Antibody variants against the bacterial ATP synthase epsilon chain

How does an antibody cover a greasy surface that has charges set into it? This site on the bacterial ATP synthase epsilon chain mixes hydrophobic strand residues with acidic side chains, which are costly to take out of water without a polar partner.

Target sequence: MAEMTVDVISPEKPLYSGKATAVTARAWDGELGIKPGHAPMLTRLGTGEVRIQSGGETMRFAVQSGFLEVADNHVVILSEKAVAVEEAQWVKAADIEAVIKQLAETTDVARREELEQTLSWMRACEKLQAHVKK

Starting antibody Fv: VH: QVQLVQSGAEVKKPGSSVKVSCKASGGNFNSFSINWVRQAPGQGLEWMGGIIPLPDWTNYAQKFQGRVTITADKSTSTAYMELSSLRSEDTAVYYCARDDRATQKYRFAMDVWGQGTTVTVSS VL: QSVLTQPPSASGTPGQRVTISCSGSSSKSGATGINWYQQLPGTAPKLLIYDNNKRPSGVPDRFSGSKSGTSASLAISGLQSEDEADYYCAALDISSISFVFGGGIKLTVL

This is the structural model for those sequences.
């Protein structure tokens, strides 16, 4: 089976470096799938799950913001914030509700944007952990 | 062997624009990230912005947003930097430098530099 | 926004080992590695160290780099008069996909 090389890099540490048969990621404008032979591409990342298929295994990550590049059968994901499913923090419903309440009480544009990013991250981590529990 | 050769020195008046070229020879231009870095007299290095020629993606430092335009011509392996509304503070040496995105040895590092282009802005 | 801070100058004598420092303003500076550039007077910068501690082909092994937390260091052993130059640390700031340079340090060989 054809393979590509993939690096997932976060500010704290590299999270993945190896081969893959498919990568799925959340771009700013939607979800994309990347397979060997994909045309050159560069896009900003949104908040969501990154999935890497290698052999019969699927590795899962939560990623917030940053950048995905495809060139020469190599995928690089540079992320401002990322965590593997095994290291994701447990996210409680009460924590999400607290951020929703703060957002409802905030009118400053910059503060609202920060809270919205926090909420999106928490929801991504919640979704990621749901795969492990099941 | 990859080389970057820049256009010659320029003397400009305030309010005008300058366009500096950076021609690559050798290597695979489409895999490069071409960065523009300037250095005012007696000062340090300052990143202005960069371009990835394929898929023709650009990014600019916030300080220069709206004044700088970086382009690339894949057919001639040449990158360009245009700086508009010039002021005396823009007097500097302007460098192009590449980061080869395809090679893992030089991850996110500018390993080849042009010779620099001196731009003097004076009335 | 990431900031890389360097002292303005350093000095040493031939044969000495000198260490040049670079510190970030946050723990996220240099996530993809700290690079070091040497700039001899009147010349373009030259890549000296990449990815914290790796040397490009042609750079002598008396140049070495290291990183610990938000601090990075360039060490020069067996100091030579030709090492008199400006030295810049640099990193990719992945939040804005931009390169950041330290302010530079002038090394004088006495």
């Amino acid at each position: 089976m054809a393979e590509m090389t993939v690096d997932v890099i976060s500010p704290e540490k590299p999270l993945y470096s190896g081969k893959a048969t498919a990568v799925t990621a959340r771009a700013w404008d939607g979800e994309l799938g990347i397979k060997p032979g994909h045309a050159p591409m560069l896009t900003r990342l949104g908040t969501g799950e990154v999935r890497i298929q290698s052999g019969g295994e699927t590795m899962r990550f939560a990623v917030q913001s940053g950048f995905l590049e495809v060139a020469d059968n190599h995928v690089v994901i540079l992320s401002e914030k990322a965590v593997a499913v095994e290291e994701a923090q447990w996210v409680k419903a009460a924590d999400i509700e607290a951020v929703i309440k703060q957002l409802a009480e905030t009118t400053d544009v910059a503060r609202r944007e920060e809270l919205e990013q926090t909420l999106s991250w928490m929801r991504a981590c919640e979704k990621l952990q749901a795969h492990v529990k099941k | 062997q990859v080389q970057l050769v820049q256009s010659g020195a320029e003397v400009k008046k305030p309010g005008s624009s300058v366009k500096v070229s950076c021609k690559a020879s050798g290597g695979n231009f489409n895999s490069f990230s071409i960065n523009w870095v300037r250095q005012a007299p007696g000062q340090g290095l300052e990143w202005m912005g960069g371009i990835i020629p394929l898929p023709d993606w650009t990014n600019y430092a916030q300080k220069f947003q709206g004044r700088v335009t970086i382009t690339a011509d894949k057919s001639t392996s040449t990158a360009y930097m245009e700086l508009s509304s010039l002021r005396s503070e823009d007097t500097a040496v302007y460098y192009c430098a590449r980061d080869d995105r395809a090679t893992q040895k030089y991850r996110f590092a500018m390993d080849v530099w042009g010779q620099g282009t001196t731009v003097t802005v004076s009335s | 926004q990431s900031v890389l801070t360097q002292p303005p100058s350093a000095s040493g004598t031939p044969g000495q080992r000198v260490t040049i420092s670079c510190s970030g303003s946050s723990s996220k500076s240099g996530a993809t590695g700290i690079n070091w550039y040497q700039q001899l007077p009147g010349t373009a910068p030259k890549l000296l160290i990449y990815d914290n501690n790796k040397r490009p082909s042609g750079v002598p092994d008396r140049f070495s780099g290291s990183k610990s937390g938000t601090s990075a260091s360039l060490a020069i052993s067996g100091l030579q008069s030709e090492d008199e130059a400006d030295y810049y640390c640099a990193a990719l700031d992945i939040s804005s996909i931009s390169f950041v340079f330290g302010g530079g340090i002038k090394l004088t060989v006495l």

Numbering runs sequentially along each chain. All structures and binding outcomes here are predictions, with no experimental affinity measurements behind them.

At the start, heavy-chain Leu54, Pro55 and Trp57 in CDR-H2 together cover target Pro40, Met41, Leu42 and Phe67. In CDR-H3, heavy-chain Arg101 forms a salt bridge with target Glu69, and heavy-chain Phe108 rests on target Ile9 and Leu78. The light chain meets target Pro11, Phe67 and Leu78 through Glu80. Each variant is built from, and compared with, the best design so far, called the incumbent.

1. Q: What does heavy-chain I52R + R101H do? A: Computed binding goes down, so the starting design stays. Ile52 only grazes target Leu42 and Glu69, while Arg101 pairs with Glu69. Histidine, shorter and mostly neutral, may fail to keep that salt bridge, but the variant cannot be placed reliably and either mutation could be responsible.

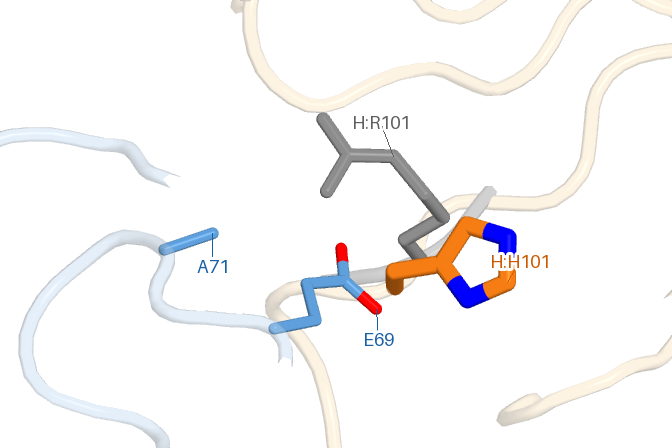
Heavy-chain R101H beside target Glu69 and Ala71, with the old side chain gray, the new one orange and target residues blue. Dashes in these pictures mark polar contacts in a single prediction; the discussion ignores those that don't recur across predictions.

2. Q: How does heavy-chain P55Y + light-chain A31L fare? A: The modelled interaction gets much stronger, and both mutations are carried forward. Tyr55 keeps proline's contacts with target Met41 and Leu42, adds Pro40 and hydrogen-bonds to Glu69. Leu31 has less contact with target Pro11 than alanine does. The pose shifts, loosening heavy-chain Leu54 from target Pro40 and heavy-chain Arg101 from its packing against target Glu69. Tyrosine plausibly suits this mixed patch, though the pair does not isolate it.

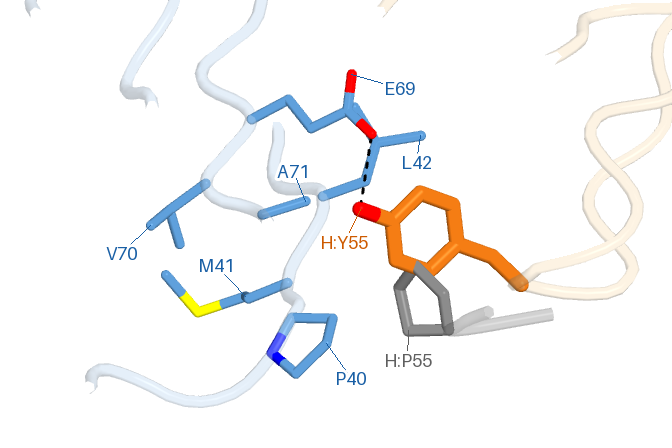
Heavy-chain P55Y with target Pro40, Met41, Leu42 and Glu69.

3. Q: What about heavy-chain I52V + W57V? A: It is strongly disfavored by the calculation. In the incumbent, Trp57 lies against target Leu42 and Ile52 brushes it. Shrinking both could leave CDR-H2 poorly packed, but there is no dependable structure to check this against.

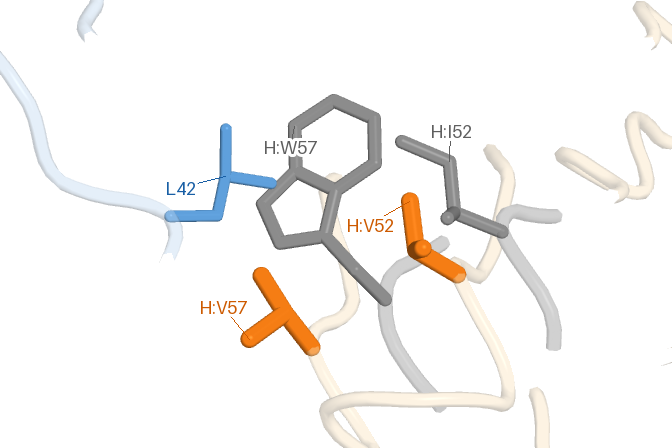
Heavy-chain I52V + W57V near target Leu42.

4. Q: What follows from heavy-chain Y55N + light-chain L31V? A: Computed binding drops sharply, and the pose becomes uncertain. Leu31 has only a marginal contact with target Pro11 to lose, whereas Tyr55 spans target Pro40 through Leu42 and reaches Glu69. Asparagine can donate a hydrogen bond, but probably lacks the reach and surface to replace the ring.

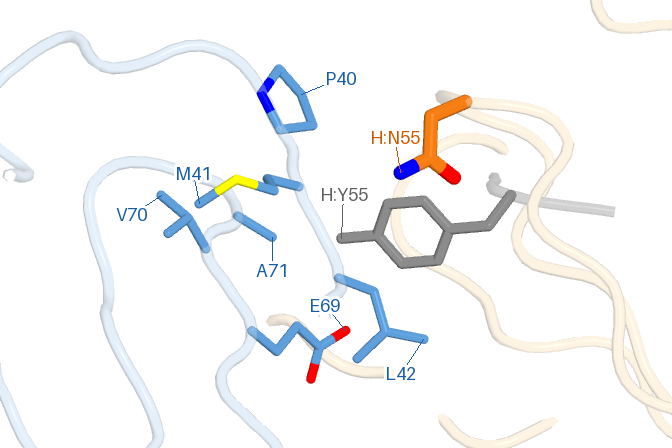
Heavy-chain Y55N with target Pro40, Met41, Leu42 and Glu69.

5. Q: How does heavy-chain A102L + F108Y compare? A: It is computed to be favorable and becomes the incumbent. Tyr108 keeps target Leu78, trades Ile9 for Phe67 and hydrogen-bonds to Glu69. Leu102 lightly touches target Ala71 and Asp72, where alanine has no lasting contact, and heavy-chain Leu54 returns to target Pro40. Another hydroxyl for the carboxylate may help, but so may the leucine.

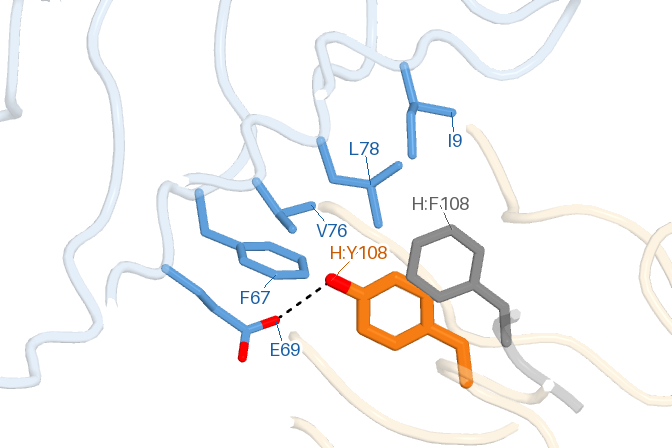
Heavy-chain F108Y among target Ile9, Phe67, Glu69 and Leu78.

6. Q: What happens with heavy-chain Y55K + light-chain I94P? A: The pair is predicted to destabilize the complex greatly. The antibody docks differently: Lys55 leaves tyrosine's patch for a salt bridge with target Asp7 and a hydrogen bond to Ser17. Ile94's packing against target Pro11, Phe67 and Leu78 through Glu80 gives way to a backbone hydrogen bond between Pro94 and target Leu42. The new polar links apparently cannot repay the lost packing.

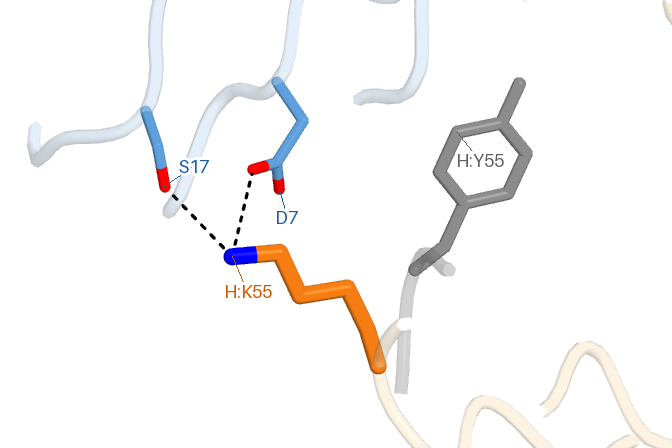
Heavy-chain Y55K with target Asp7 and Ser17, the old binder laid onto the new pose.

7. Q: And light-chain G30R + I94S? A: The modelled interaction gets much weaker, with no trustworthy pose. Gly30 only skims target Pro11 and Glu80, while Ile94 fills the space between target Pro11, Phe67 and Leu78. A small, polar serine likely leaves that surface uncovered, although the bulky arginine may contribute.

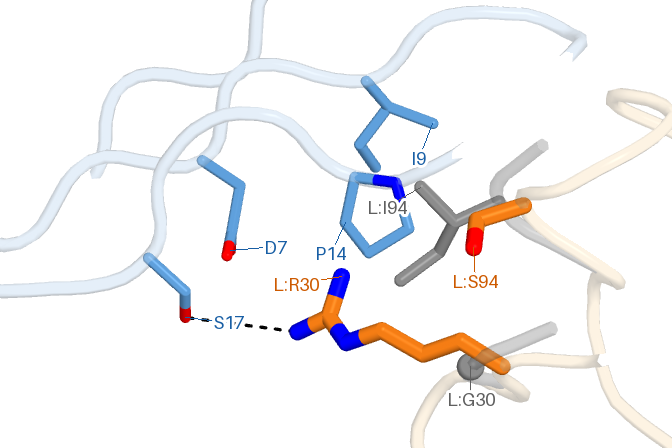
Light-chain G30R + I94S with target Asp7, Ile9, Pro14 and Ser17, the old binder overlaid on the new pose.

8. Q: Where does heavy-chain Y55V + Y108V lead? A: It is computed to be highly unfavorable. Both tyrosine hydrogen bonds to target Glu69 disappear and the antibody sits elsewhere, with Val55 against target Trp121 and Met122 and Val108 lacking a steady partner. Small hydrophobic side chains seem insufficient to hold the original site.

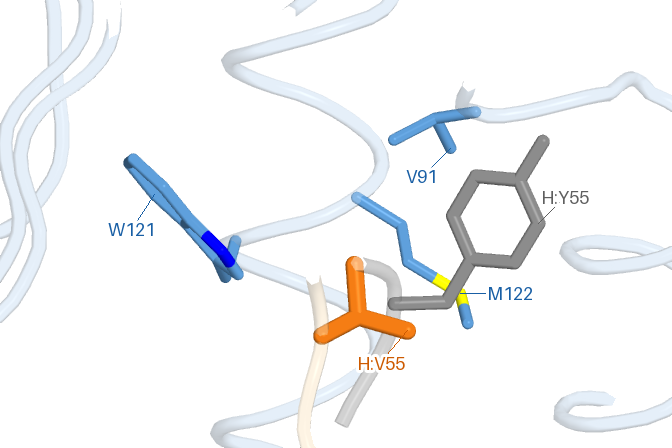
Heavy-chain Y55V with target Val91, Trp121 and Met122, the old binder superposed on the new pose.

9. Q: What is the effect of heavy-chain R107V + Y108I? A: Computed binding goes far down. In the incumbent, Arg107 leans on target Val76, and Tyr108 engages target Phe67, Leu78 and Glu69. The shorter, branched replacements presumably lose reach as well as polar groups, but their placement is unresolved.

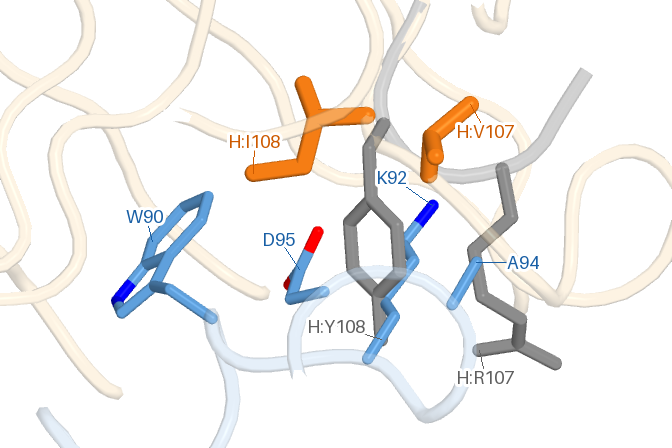
Heavy-chain R107V + Y108I with target Trp90, Lys92, Ala94 and Asp95, the old binder laid onto the new pose.

10. Q: How does light-chain S29L + S96R fare? A: Computed binding is about the same, and neither mutation is kept. Position 29 still has no steady contact, and position 96 still just grazes target Arg44. Light-chain Lys28 gains target Glu80 and light-chain Leu31 gains target Ile9 and Ser10, while light-chain Ile94 loses target Pro11. These changes may offset one another.

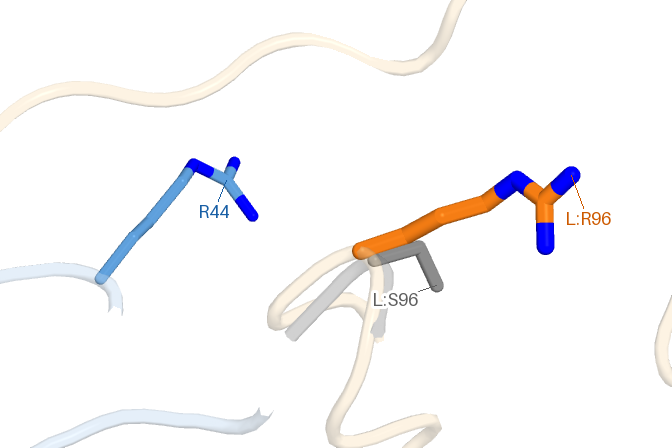
Light-chain S96R beside target Arg44.

11. Q: What does light-chain G30R + I94M do? A: The calculation disfavors it. Arg30 settles against target Glu80, but Met94, while keeping target Pro11 and Leu78 and adding Ser10, gives up Phe67, Ser79 and Glu80. Branched isoleucine may fit better than flexible methionine, though the arginine's effect cannot be separated.

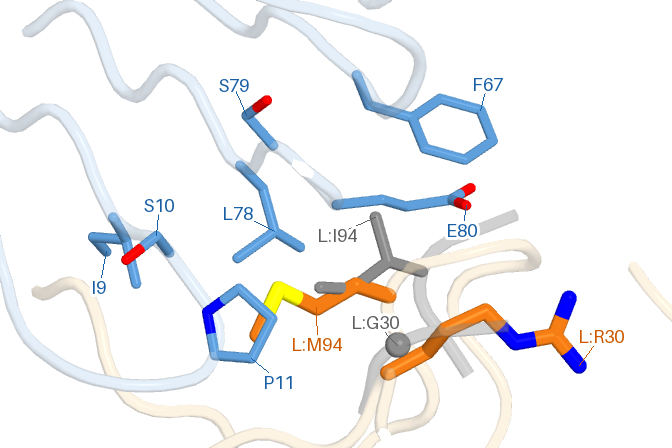
Light-chain G30R + I94M with target Ser10, Pro11, Phe67, Leu78 and Glu80.

12. Q: What about heavy-chain L102N + Y108W? A: The modelled interaction becomes far weaker. Trp108 still covers target Phe67 and Leu78 but lacks the hydrogen bond to Glu69. Asn102 keeps a faint contact with target Asp72 and loses the one with Ala71. Aromatic bulk may be no substitute for a well-placed hydroxyl, although losing leucine could also matter.

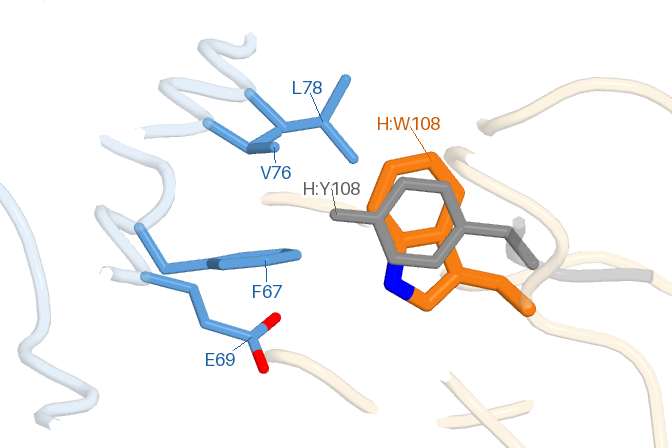
Heavy-chain Y108W with target Phe67, Glu69, Val76 and Leu78.

13. Q: What happens with heavy-chain Y55M alone? A: It is predicted to destabilize the complex severely, and no reliable pose emerges. This single mutation ties the loss to Tyr55. Methionine is hydrophobic, but probably cannot reproduce either the flat ring over target Pro40 through Leu42 or the hydrogen bond to Glu69.

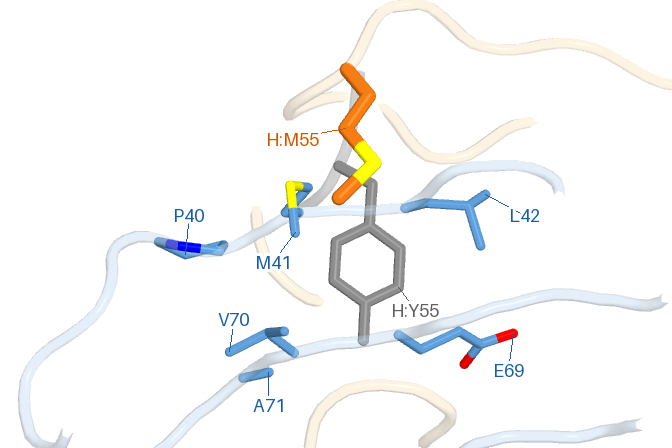
Heavy-chain Y55M with target Pro40, Met41, Leu42 and Glu69.

14. Q: How does heavy-chain W57V fare by itself? A: The modelled interaction is essentially unchanged, and Trp57 stays. Valine only brushes target Leu42, so tryptophan's fuller contact appears dispensable here. That points to I52V, or the combination, as the trouble in variant 3, although the incumbent has since changed.

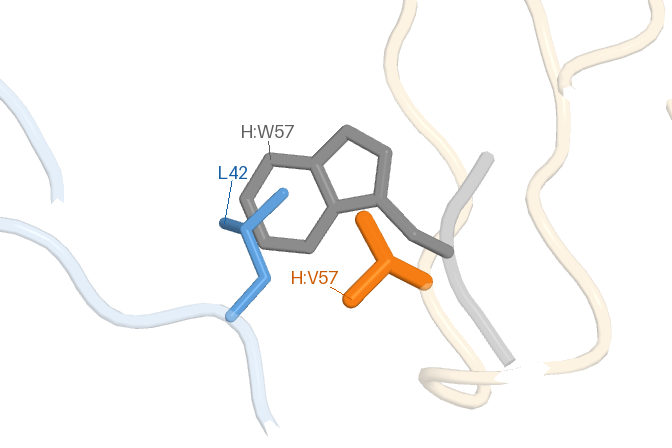
Heavy-chain W57V beside target Leu42.

15. Q: What follows from heavy-chain R107F? A: Computed binding holds roughly level, and the incumbent stands. Arginine rests on target Val76, whereas phenylalanine finds no consistent partner, suggesting that this contact contributes little. It also makes Y108I the likelier cause in variant 9, though valine at 107 is not tested alone.

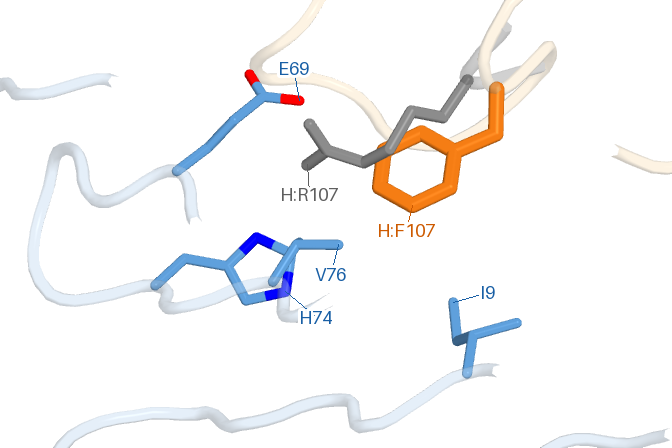
Heavy-chain R107F with target Ile9, Glu69, His74 and Val76.

16. Q: What does light-chain L92V do? A: It is heavily disfavored by the calculation. Leu92 reaches target Phe67, while valine, one carbon shorter, makes no stable target contact. The mutation may open a gap beside the ring, or its branching near the backbone may disturb CDR-L3.

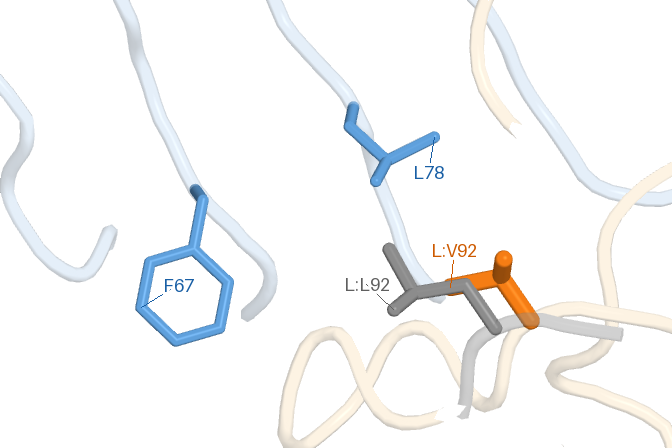
Light-chain L92V with target Phe67 and Leu78.

17. Q: What about light-chain I97L? A: It is predicted to stabilize the complex and joins the incumbent. Leu97 keeps isoleucine's contact with target Phe67 and adds Leu42. Since the two side chains are isomers, the gain probably comes from shape, with leucine's more distant branch bridging both hydrophobic residues.

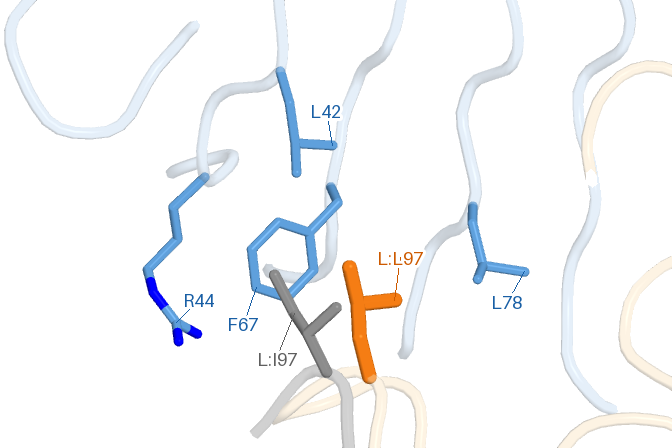
Light-chain I97L with target Leu42, Arg44, Phe67 and Leu78.

The best design overall is variant 17, carrying heavy-chain P55Y + A102L + F108Y and light-chain A31L + I97L. Its computed binding is far stronger than that of the start.

Final sequence: VH: QVQLVQSGAEVKKPGSSVKVSCKASGGNFNSFSINWVRQAPGQGLEWMGGIIPLYDWTNYAQKFQGRVTITADKSTSTAYMELSSLRSEDTAVYYCARDDRLTQKYRYAMDVWGQGTTVTVSS VL: QSVLTQPPSASGTPGQRVTISCSGSSSKSGLTGINWYQQLPGTAPKLLIYDNNKRPSGVPDRFSGSKSGTSASLAISGLQSEDEADYYCAALDISSLSFVFGGGIKLTVL

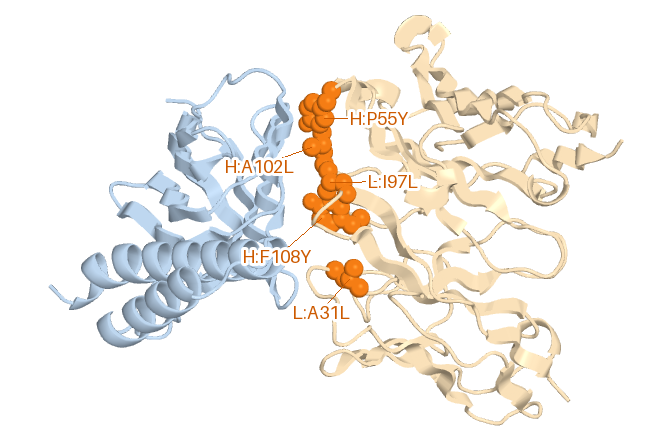
The whole final complex, with the target pale blue, the binder pale orange and side chains that differ from the start as orange spheres.

The predictions favor a binder that covers target Leu42, Phe67 and Leu78 while offering polar partners to Glu69. The clearest preference is tyrosine at heavy-chain 55, lying across target Pro40 through Leu42. Tyrosine also looks best at heavy-chain 108, alongside leucine at 102, though neither is varied alone. Both tyrosines hydrogen-bond to target Glu69 in earlier models, but those bonds are not evident in the final one, where heavy-chain Arg101 supplies a salt bridge. At the edge, heavy-chain Gln104 and Arg107 make polar contacts with target Asp7.

On the light chain, the calculation favors closely fitted aliphatic side chains: leucine at 97 across target Leu42 and Phe67, probably isoleucine at 94 over target Pro11 and Leu78 through Glu80, and leucine at 92, even though it is not among the final model's main contacts. Heavy-chain 57 and 107 and light-chain 29 and 96 tolerate some change.

The predictions argue against replacing either tyrosine, shortening light-chain Leu92 or trading broad packing for scattered polar bonds. More tentatively, they also favor leaving heavy-chain Ile52 and Arg101 in place.